# Designing a minibinder against PriB, one question at a time

The binder covers a surface of the replication restart protein PriB, from Shewanella baltica, made of several strands and their adjoining loops. Arginines and glutamines share this surface with aromatic and aliphatic side chains.

Target sequence: MTTNNLVLSGTITRSRRFKSPAGIAHSVIMLEHKSQRYEADMLRNVYVQIQVILSGPRFESVAEDLKAGVEVQVQGFMTLQQGRNGQNRLVIHAENVELKT

The starting design is a helical minibinder of 93 residues: QINPFLGIFEIEGDGEVFSIGEIVDDLLTLLQSFGPDSVTAEELRRAFEEAAEEIARRISPRYREELEEEVEEKREEFEERIEEIIEEARRRQ

Folding the sequences together gives this model.
Amino acid sequence: MTTNNLVLSGTITRSRRFKSPAGIAHSVIMLEHKSQRYEADMLRNVYVQIQVILSGPRFESVAEDLKAGVEVQVQGFMTLQQGRNGQNRLVIHAENVELKT
Amino acid sequence: QINPFLGIFEIEGDGEVFSIGEIVDDLLTLLQSFGPDSVTAEELRRAFEEAAEEIARRISPRYREELEEEVEEKREEFEERIEEIIEEARRRQ
């Protein structure tokens, strides 16, 4: 048994909606997370920027609200993908989203 | 801040900033995640061109040449990546 489940909250810094007449609706957002954590008894600043995909009918009612500046919490799983320049990056595939404001 | 070298463009009148490269990243993420049978390359190409055209209509005319150059460069990158992703998908079927 293996686990791939992540919960991350942050602020949306960009958002793009994509829907074709016959296709599945998608939202692609960039999520920015800033926090502080203790690690080996030292205070560490934590910064994350990560793409999140929110796809399918379960996200259609919230998609209009997924705009830049909005705070959200996402839960889902991660994949590693290759960008336009060949660099690897992590992507969160959302299973749930909660608006915080 | 406009920085055409980095492909960053500001929308006239409201200060909103766009990157053509970010559009490509978002569309390629969809193709990689769902594959060409569920999210077709043709639909993504159309989405790219529509987004580029919207930016072209909204930016200052003084940046049109720089925008056109950036869009063409990113279109070439987009097409190359689309072909690679489709080939990988075929090999794994």
């Amino acid at each position: 048994m293996t686990t791939n489940n992540l919960v991350l909250s942050g602020t949306i810094t960009r958002s793009r909606r994509f829907k074709s007449p016959a296709g599945i609706a998608h939202s692609v957002i960039m999520l920015e997370h800033k926090s502080q954590r203790y690690e080996a008894d030292m205070l560490r600043n934590v910064y994350v920027q990560i793409q999140v995909i929110l796809s399918g009918p379960r996200f259609e009612s919230v998609a209009e609200d997924l705009k830049a500046g909005v705070e959200v919490q996402v839960q889902g799983f991660m994949t590693l993908q290759q960008g336009r320049n060949g660099q690897n990056r992590l992507v969160i595939h959302a299973e749930n989203v909660e608006l915080k404001t | 801040q406009i920085n055409p070298f980095l492909g960053i463009f500001e929308i006239e009148g409201d200060g909103e900033v766009f990157s053509i490269g970010e559009i490509v990243d978002d569309l390629l993420t969809l193709l990689q995640s769902f594959g060409p049978d569920s999210v077709t390359a043709e639909e993504l190409r159309r989405a790219f061109e529509e987004a580029a055209e919207e930016i072209a209509r909204r930016i200052s005319p003084r940046y049109r040449e720089e925008l056109e150059e950036e869009v063409e460069e990113k279109r070439e990158e987009f097409e190359e990546r689309i072909e690679e992703i489709i080939e990988e998908a075929r090999r794994r079927q």

Nothing here is measured in the laboratory: structures and binding outcomes alike are computed predictions. Each round mutates the running best, initially the starting design, and is compared with it. All mutations are in the binder.

## 1. G21Q/L28D/L30Q

In the binder's first helix, the G21 backbone hydrogen-bonds to target R84, and L28 rests against that arginine. Binder L30 lies on target F18, H26 and V28. What follows when G21Q/L28D/L30Q makes all three polar?

Result: Computed binding goes down, and the starting design stays. The mutant cannot be placed reliably on the target. Losing the leucines' nonpolar contacts is a plausible cause, but no single mutation can be blamed.

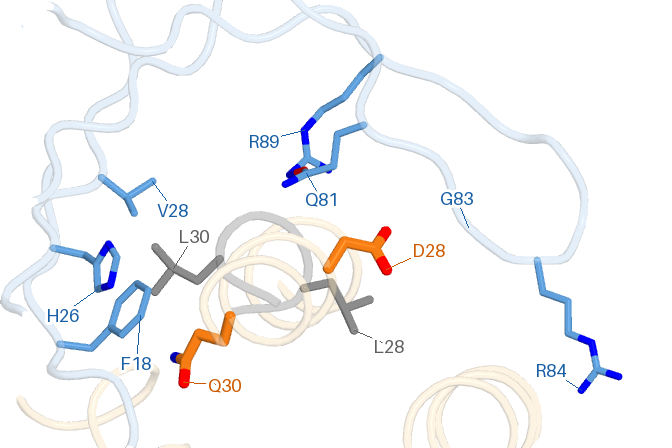
L30Q and L28D near target F18, H26, V28 and R84, with old side chains gray, new ones orange and target residues blue. The close-ups each come from a single predicted structure, whose polar contacts are dashed; a bond that most other predictions lack is treated as absent in the text.

## 2. V39Y

Binder V39, in a loop, only grazes target F18 and H26. What does the large aromatic ring of V39Y do here?

Result: The prediction is about level, so valine stays. The tyrosine lies against target A22, while binder L44 loses contact with target F18. Gains and losses across the interface may cancel.

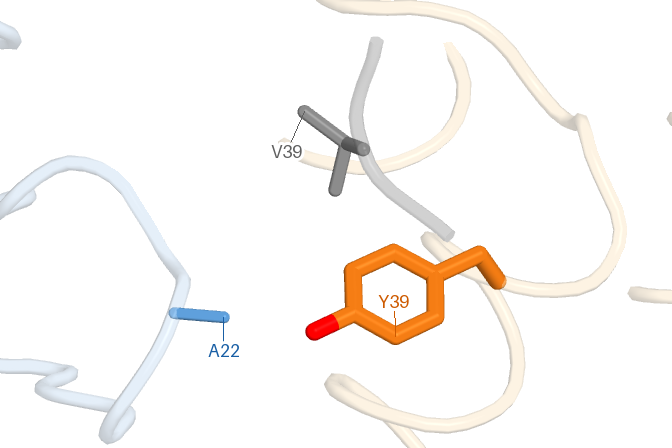
V39Y beside target A22, with the old binder laid onto the new pose.

## 3. S33F

Binder S33, in the first helix, hydrogen-bonds to target Q81. How does S33F fare, trading a hydroxyl for a nonpolar ring?

Result: The mutation is expected to hurt and is dropped. No dependable bound arrangement emerges. Phenylalanine cannot make serine's hydrogen bond, and its bulk may also crowd the target.

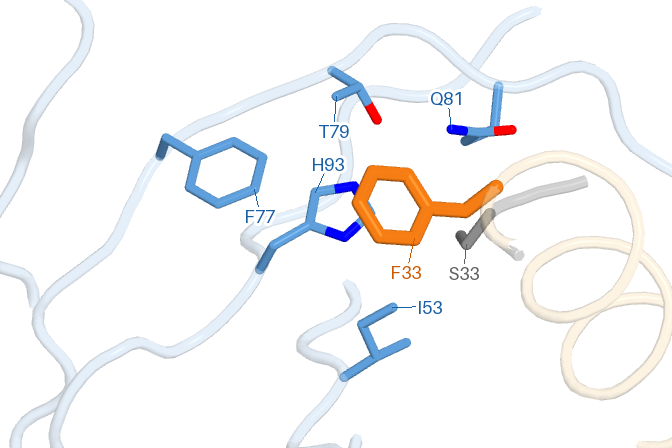
S33F with target I53, F77, T79, Q81 and H93.

## 4. S38R

Binder S38 sits in a loop with no lasting contact to the target. Does the long, positive side chain of S38R make a difference?

Result: It comes out ahead in the prediction and joins the running best. The arginine merely brushes target S20, and binder K74 loses its contact with target R84. These small shifts do not clearly explain the gain.

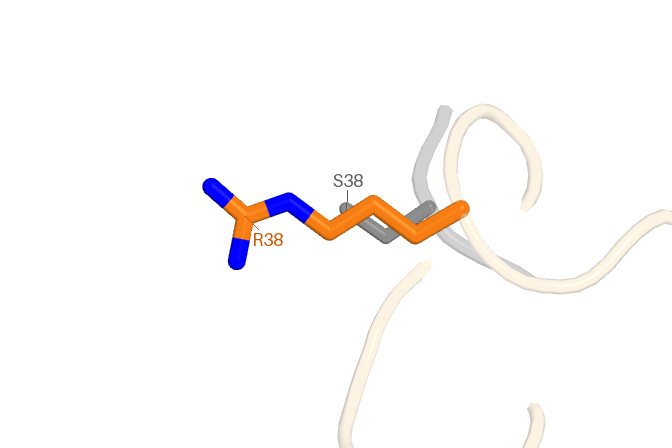
S38R, with no target residue close enough to be drawn.

## 5. D26Y

In the first helix, binder D26 forms salt bridges with target R14 and R16, hydrogen-bonds to Q51 and touches V28. What happens when D26Y puts an aromatic side chain among them?

Result: Computed binding falls sharply, and aspartate stays. The model finds no convincing placement for the mutant. A compact carboxylate probably suits the paired arginines in a way that a bulky, neutral ring cannot.

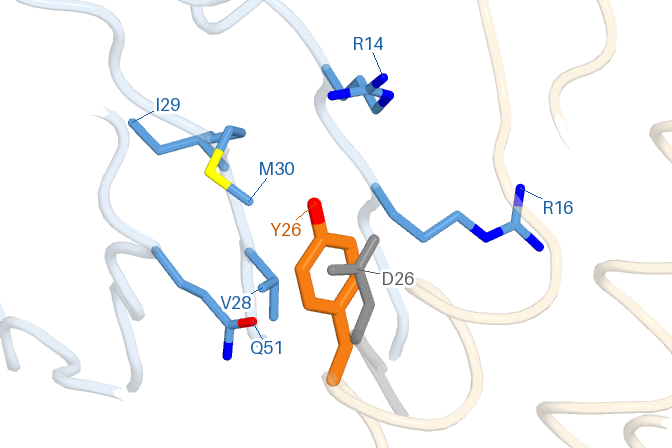
D26Y among target R14, R16, V28 and Q51.

## 6. E77D

In the running best, E77 of the third helix makes a salt bridge with target R84. E77D keeps the charge on a side chain one carbon shorter. Does reach matter?

Result: Predicted binding hardly moves, and the mutation is not kept. The aspartate has no persistent target contact, which suggests that this bridge contributes little or is offset by shifts elsewhere.

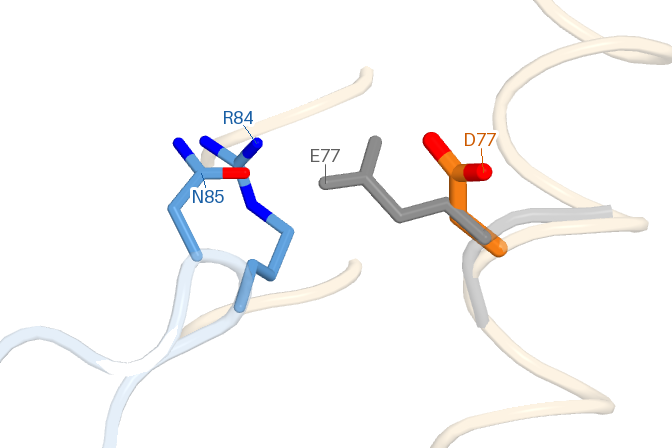
E77D with target R84 and N85.

## 7. V39I

The binder's loop residue V39 now rests on target F18. What comes of adding one carbon through V39I?

Result: The prediction is roughly a tie, leaving valine in place. Isoleucine contacts target H26 instead. As with tyrosine, a larger side chain seems to redistribute contacts without a net benefit.

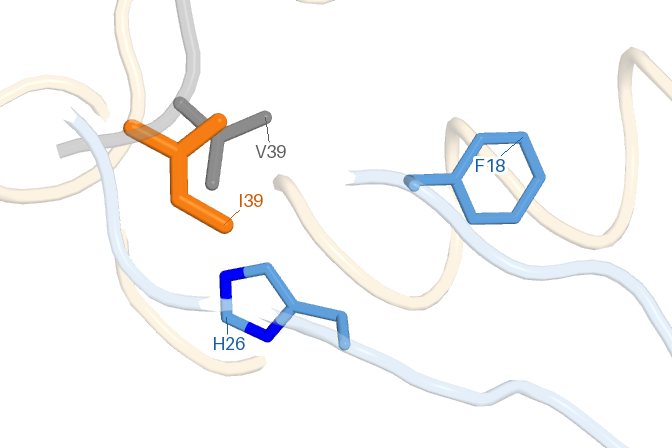
V39I with target F18 and H26.

## 8. A51E

Binder A51, in the second helix, lies just within reach of target R16. How does the longer, acidic side chain of A51E fare?

Result: Computed binding goes up, and A51E is carried forward. The glutamate lies against target R16 and forms a salt bridge with it. Its length and negative charge likely let it engage an arginine that alanine could only skim.

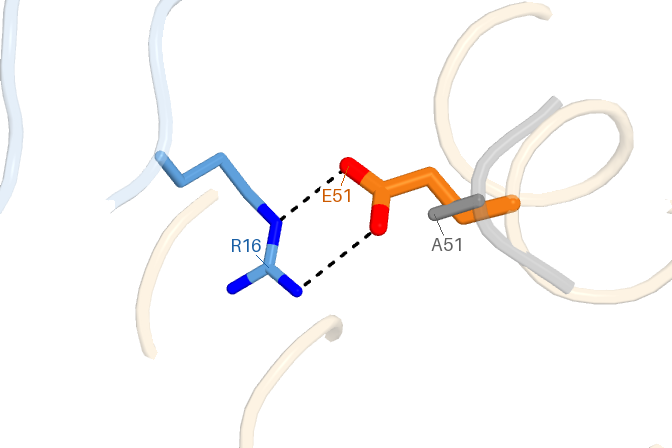
A51E beside target R16.

## 9. G21V

Binder G21 meets target R84 through a backbone hydrogen bond. What if G21V adds a branched, nonpolar side chain?

Result: It is expected neither to help nor to hurt, so glycine remains. Valine leans on target R84, but binder V24 and L28 lose contact with that arginine, and D25 loses its salt bridge to it. The exchange appears about even.

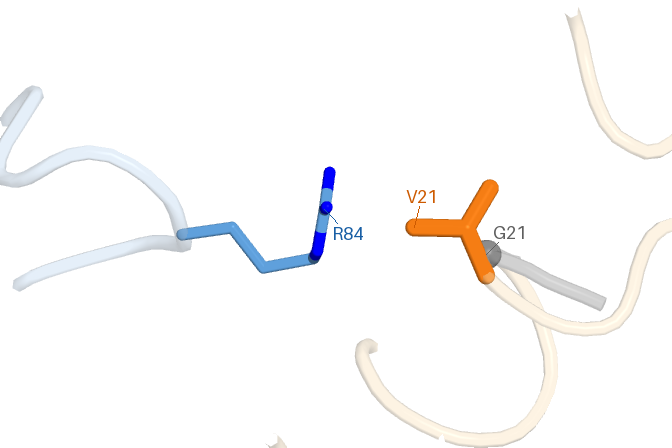
G21V beside target R84.

## 10. D26Y

Binder D26 still pairs with target R14 and R16 and contacts V28 and Q51. What does D26Y do in a running best that now carries E51?

Result: The mutant comes out far behind in the prediction, again without a reliable bound structure, and is discarded. Binder E51 apparently cannot stand in for D26, perhaps because the aspartate serves both arginines and the glutamine at once.

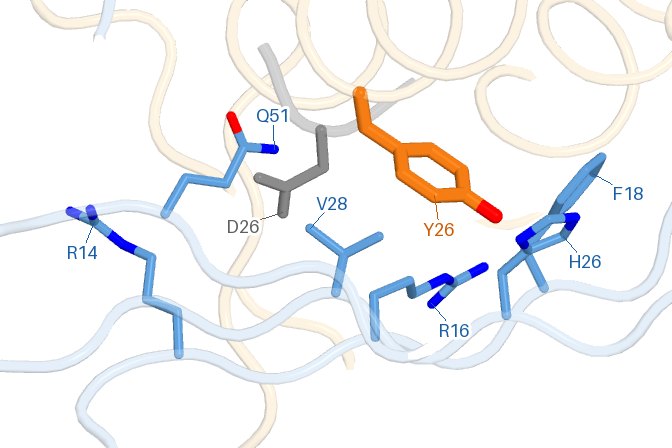
D26Y with target R14, R16, F18, H26, V28 and Q51.

## 11. T29Q/Q32F/F34Q

In the first helix, binder T29 hydrogen-bonds to target Q51 and R89 and nestles against I53 and V91. Binder Q32 touches target Q81 and bonds to the Q82 backbone, while binder F34 covers target H26 and S55. How does T29Q/Q32F/F34Q fare?

Result: Computed binding drops steeply, and all three mutations are set aside. Where the mutant would sit is uncertain. Rearranging polar and nonpolar groups probably spoils both hydrogen bonding and packing, though the individual effects cannot be separated.

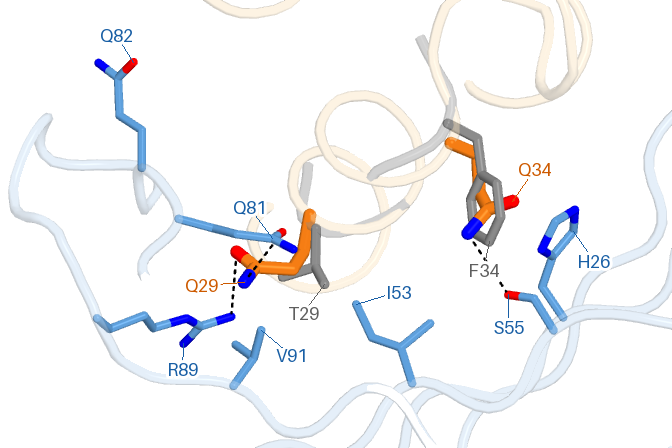
T29Q and F34Q near target H26, I53, S55, Q81, R89 and V91.

## 12. R38Q

Binder R38 currently makes no sustained contact with the target. R38Q keeps a polar side chain in the loop but removes the charge. Does that matter?

Result: Little changes in the prediction, and arginine is retained. Glutamine has no regular target partner either. The gain in round 4 therefore seems not to require a positive charge.

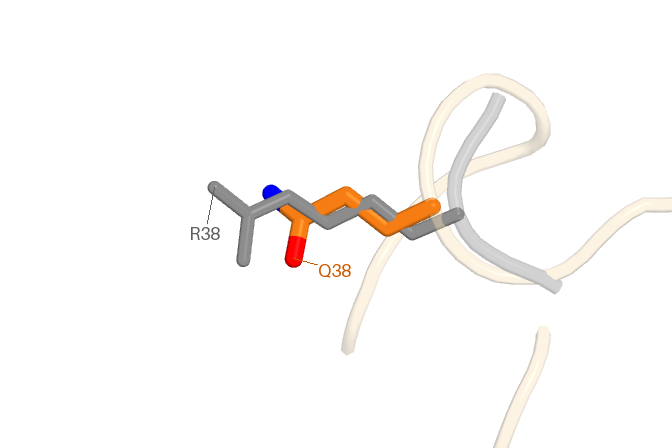
R38Q, with no target residue near enough to show.

## 13. L31M

Binder L31 belongs to the first helix but does not consistently touch the target. What is the effect of L31M, which substitutes a more flexible nonpolar side chain?

Result: The mutant edges slightly ahead in the prediction and becomes the running best. Methionine also stays largely clear of the target. Nearby, binder T29 gains contact with target V28 and hydrogen bonds to Q81, while losing its bond to R89. A subtle reseating of the helix may be responsible.

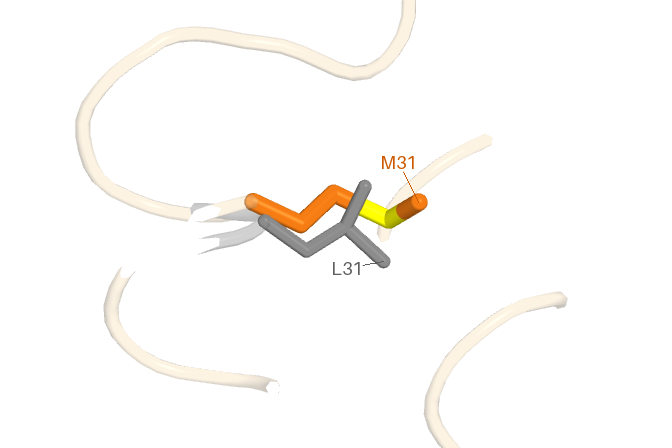
L31M, with no target residue close enough to appear.

## 14. T29Y

Binder T29 now sits against target V28, Q51 and I53, with hydrogen bonds to Q51 and Q81. T29Y keeps a hydroxyl but mounts it on a ring. What does that change?

Result: The mutation is expected to hurt badly, so threonine stays. No trustworthy complex is obtained. The site probably has room only for a small side chain, a reading that also fits round 11, where T29Q came with other mutations.

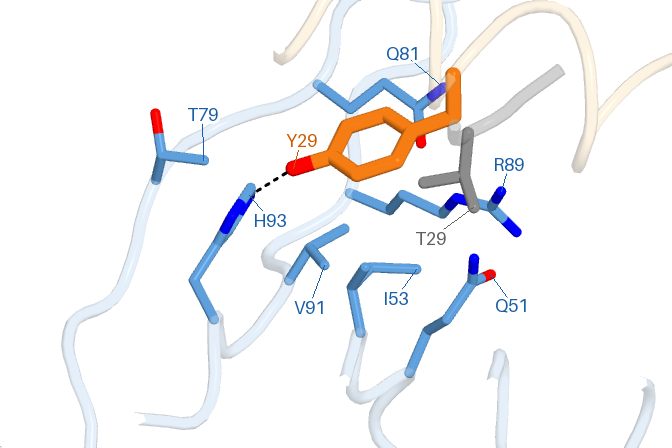
T29Y among target Q51, I53, Q81, R89 and V91.

## 15. E43S/K74E/E77N

In the second helix, binder E43 touches and hydrogen-bonds to target S20. In the third, binder K74 has no stable target contact, and E77 lies against target R84. What does E43S/K74E/E77N bring?

Result: Computed binding rises, and all three mutations enter the running best. Binder S43 fits against target F18 and P21. Binder E74 forms a salt bridge with target R84, N77 hydrogen-bonds to that arginine's backbone, and V24 and L28 regain contact with it. Reversing a positive charge near an arginine is a tempting explanation, but this round tests only the combination.

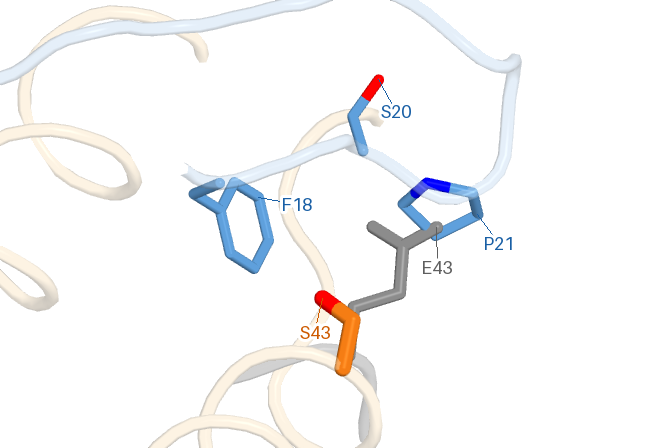
E43S with target F18, S20 and P21.

## 16. E74Q

Binder E74 lies alongside target R84 and pairs with its charge. What happens when E74Q substitutes a neutral amide of similar size?

Result: Computed binding holds about steady, and glutamate is kept. Glutamine makes only glancing contact with the arginine. The salt bridge thus seems dispensable, and the previous gain may owe more to removing lysine or to the other two mutations.

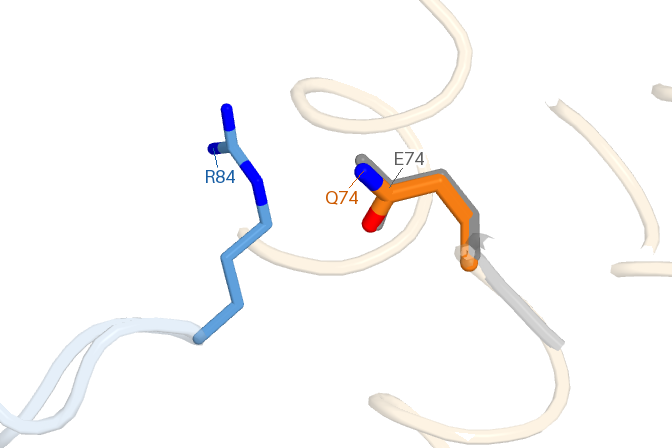
E74Q beside target R84.

## 17. I23L

Binder I23, in the first helix, rests against target R16. Does moving the side chain's branch point with I23L matter?

Result: The two designs finish about even in the prediction, and isoleucine stays. Leucine keeps the contact with target R16, which seems to accept either nonpolar shape.

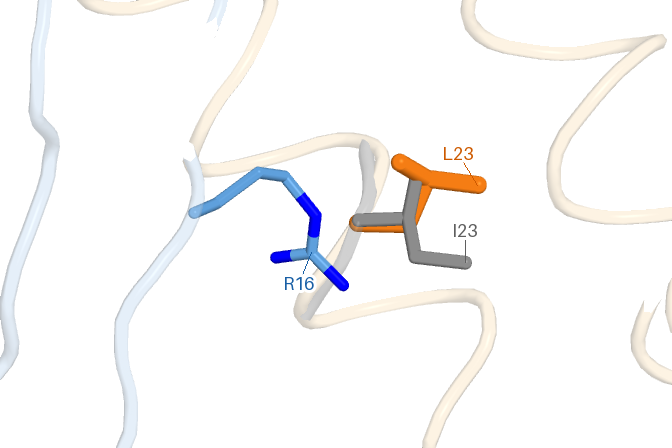
I23L beside target R16.

## 18. G21A

Binder G21 now only skims target R84. What does the single methyl group of G21A contribute?

Result: No appreciable change in binding is predicted, so glycine stays. Alanine contacts target R84, while binder D25 trades its salt bridge with that arginine for one with target R14. As with valine, a new contact seems to come at the expense of others.

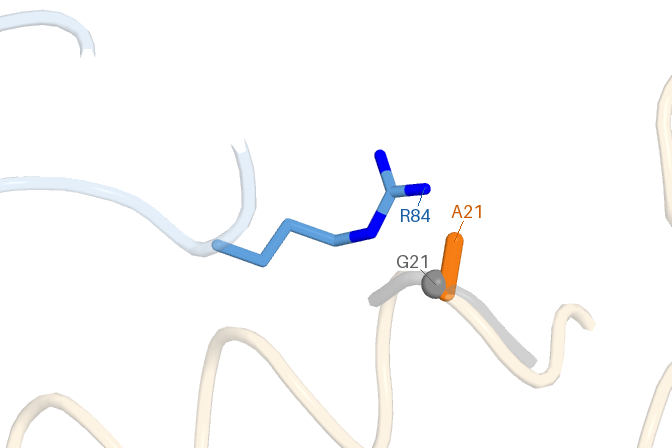
G21A beside target R84.

## The overall best design

The best design is the one from round 15, carrying L31M/S38R/E43S/A51E/K74E/E77N: QINPFLGIFEIEGDGEVFSIGEIVDDLLTLMQSFGPDRVTAESLRRAFEEEAEEIARRISPRYREELEEEVEEERENFEERIEEIIEEARRRQ

It comes out far ahead of the starting design in the prediction, and its interface is modelled with moderate confidence.

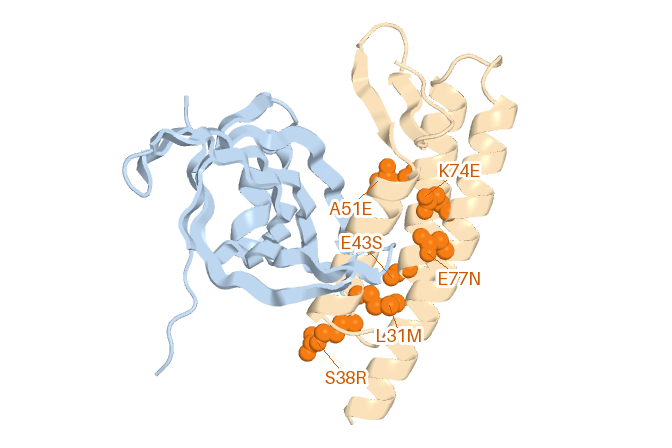
The whole final complex, with the target pale blue, the binder pale orange and side chains that differ from the start as orange spheres.

## What this target wants from a binder

The predictions favor a first helix with compact, polar side chains at its center. Binder D26 supplies a carboxylate to target R14, R16 and Q51, while binder T29 combines hydrogen bonding with a close fit against target V28 and I53. Tyrosine at either position is expected to hurt greatly. Binder S33, which bonds to target Q81, is likewise favored over phenylalanine.

Around this center, the favored designs keep nonpolar side chains at binder L28, L30 and F34, covering target R84 and the patch of F18, H26, V28 and I53. They also keep binder Q32 against target Q81 and Q82. Switching the polarity of these positions looks best avoided, although the evidence comes only from combined mutations.

At the edges, the predictions favor glutamate at binder position 51, facing target R16, and binder S43, E74 and N77 as a set, with glutamine serving about as well at 74. Arginine or glutamine at 38 and, slightly, methionine at 31 are favored without steady contacts of their own. Binder positions 21, 23 and 39 tolerate the single substitutions tried, but added bulk at 21 or 39 brings no computed gain.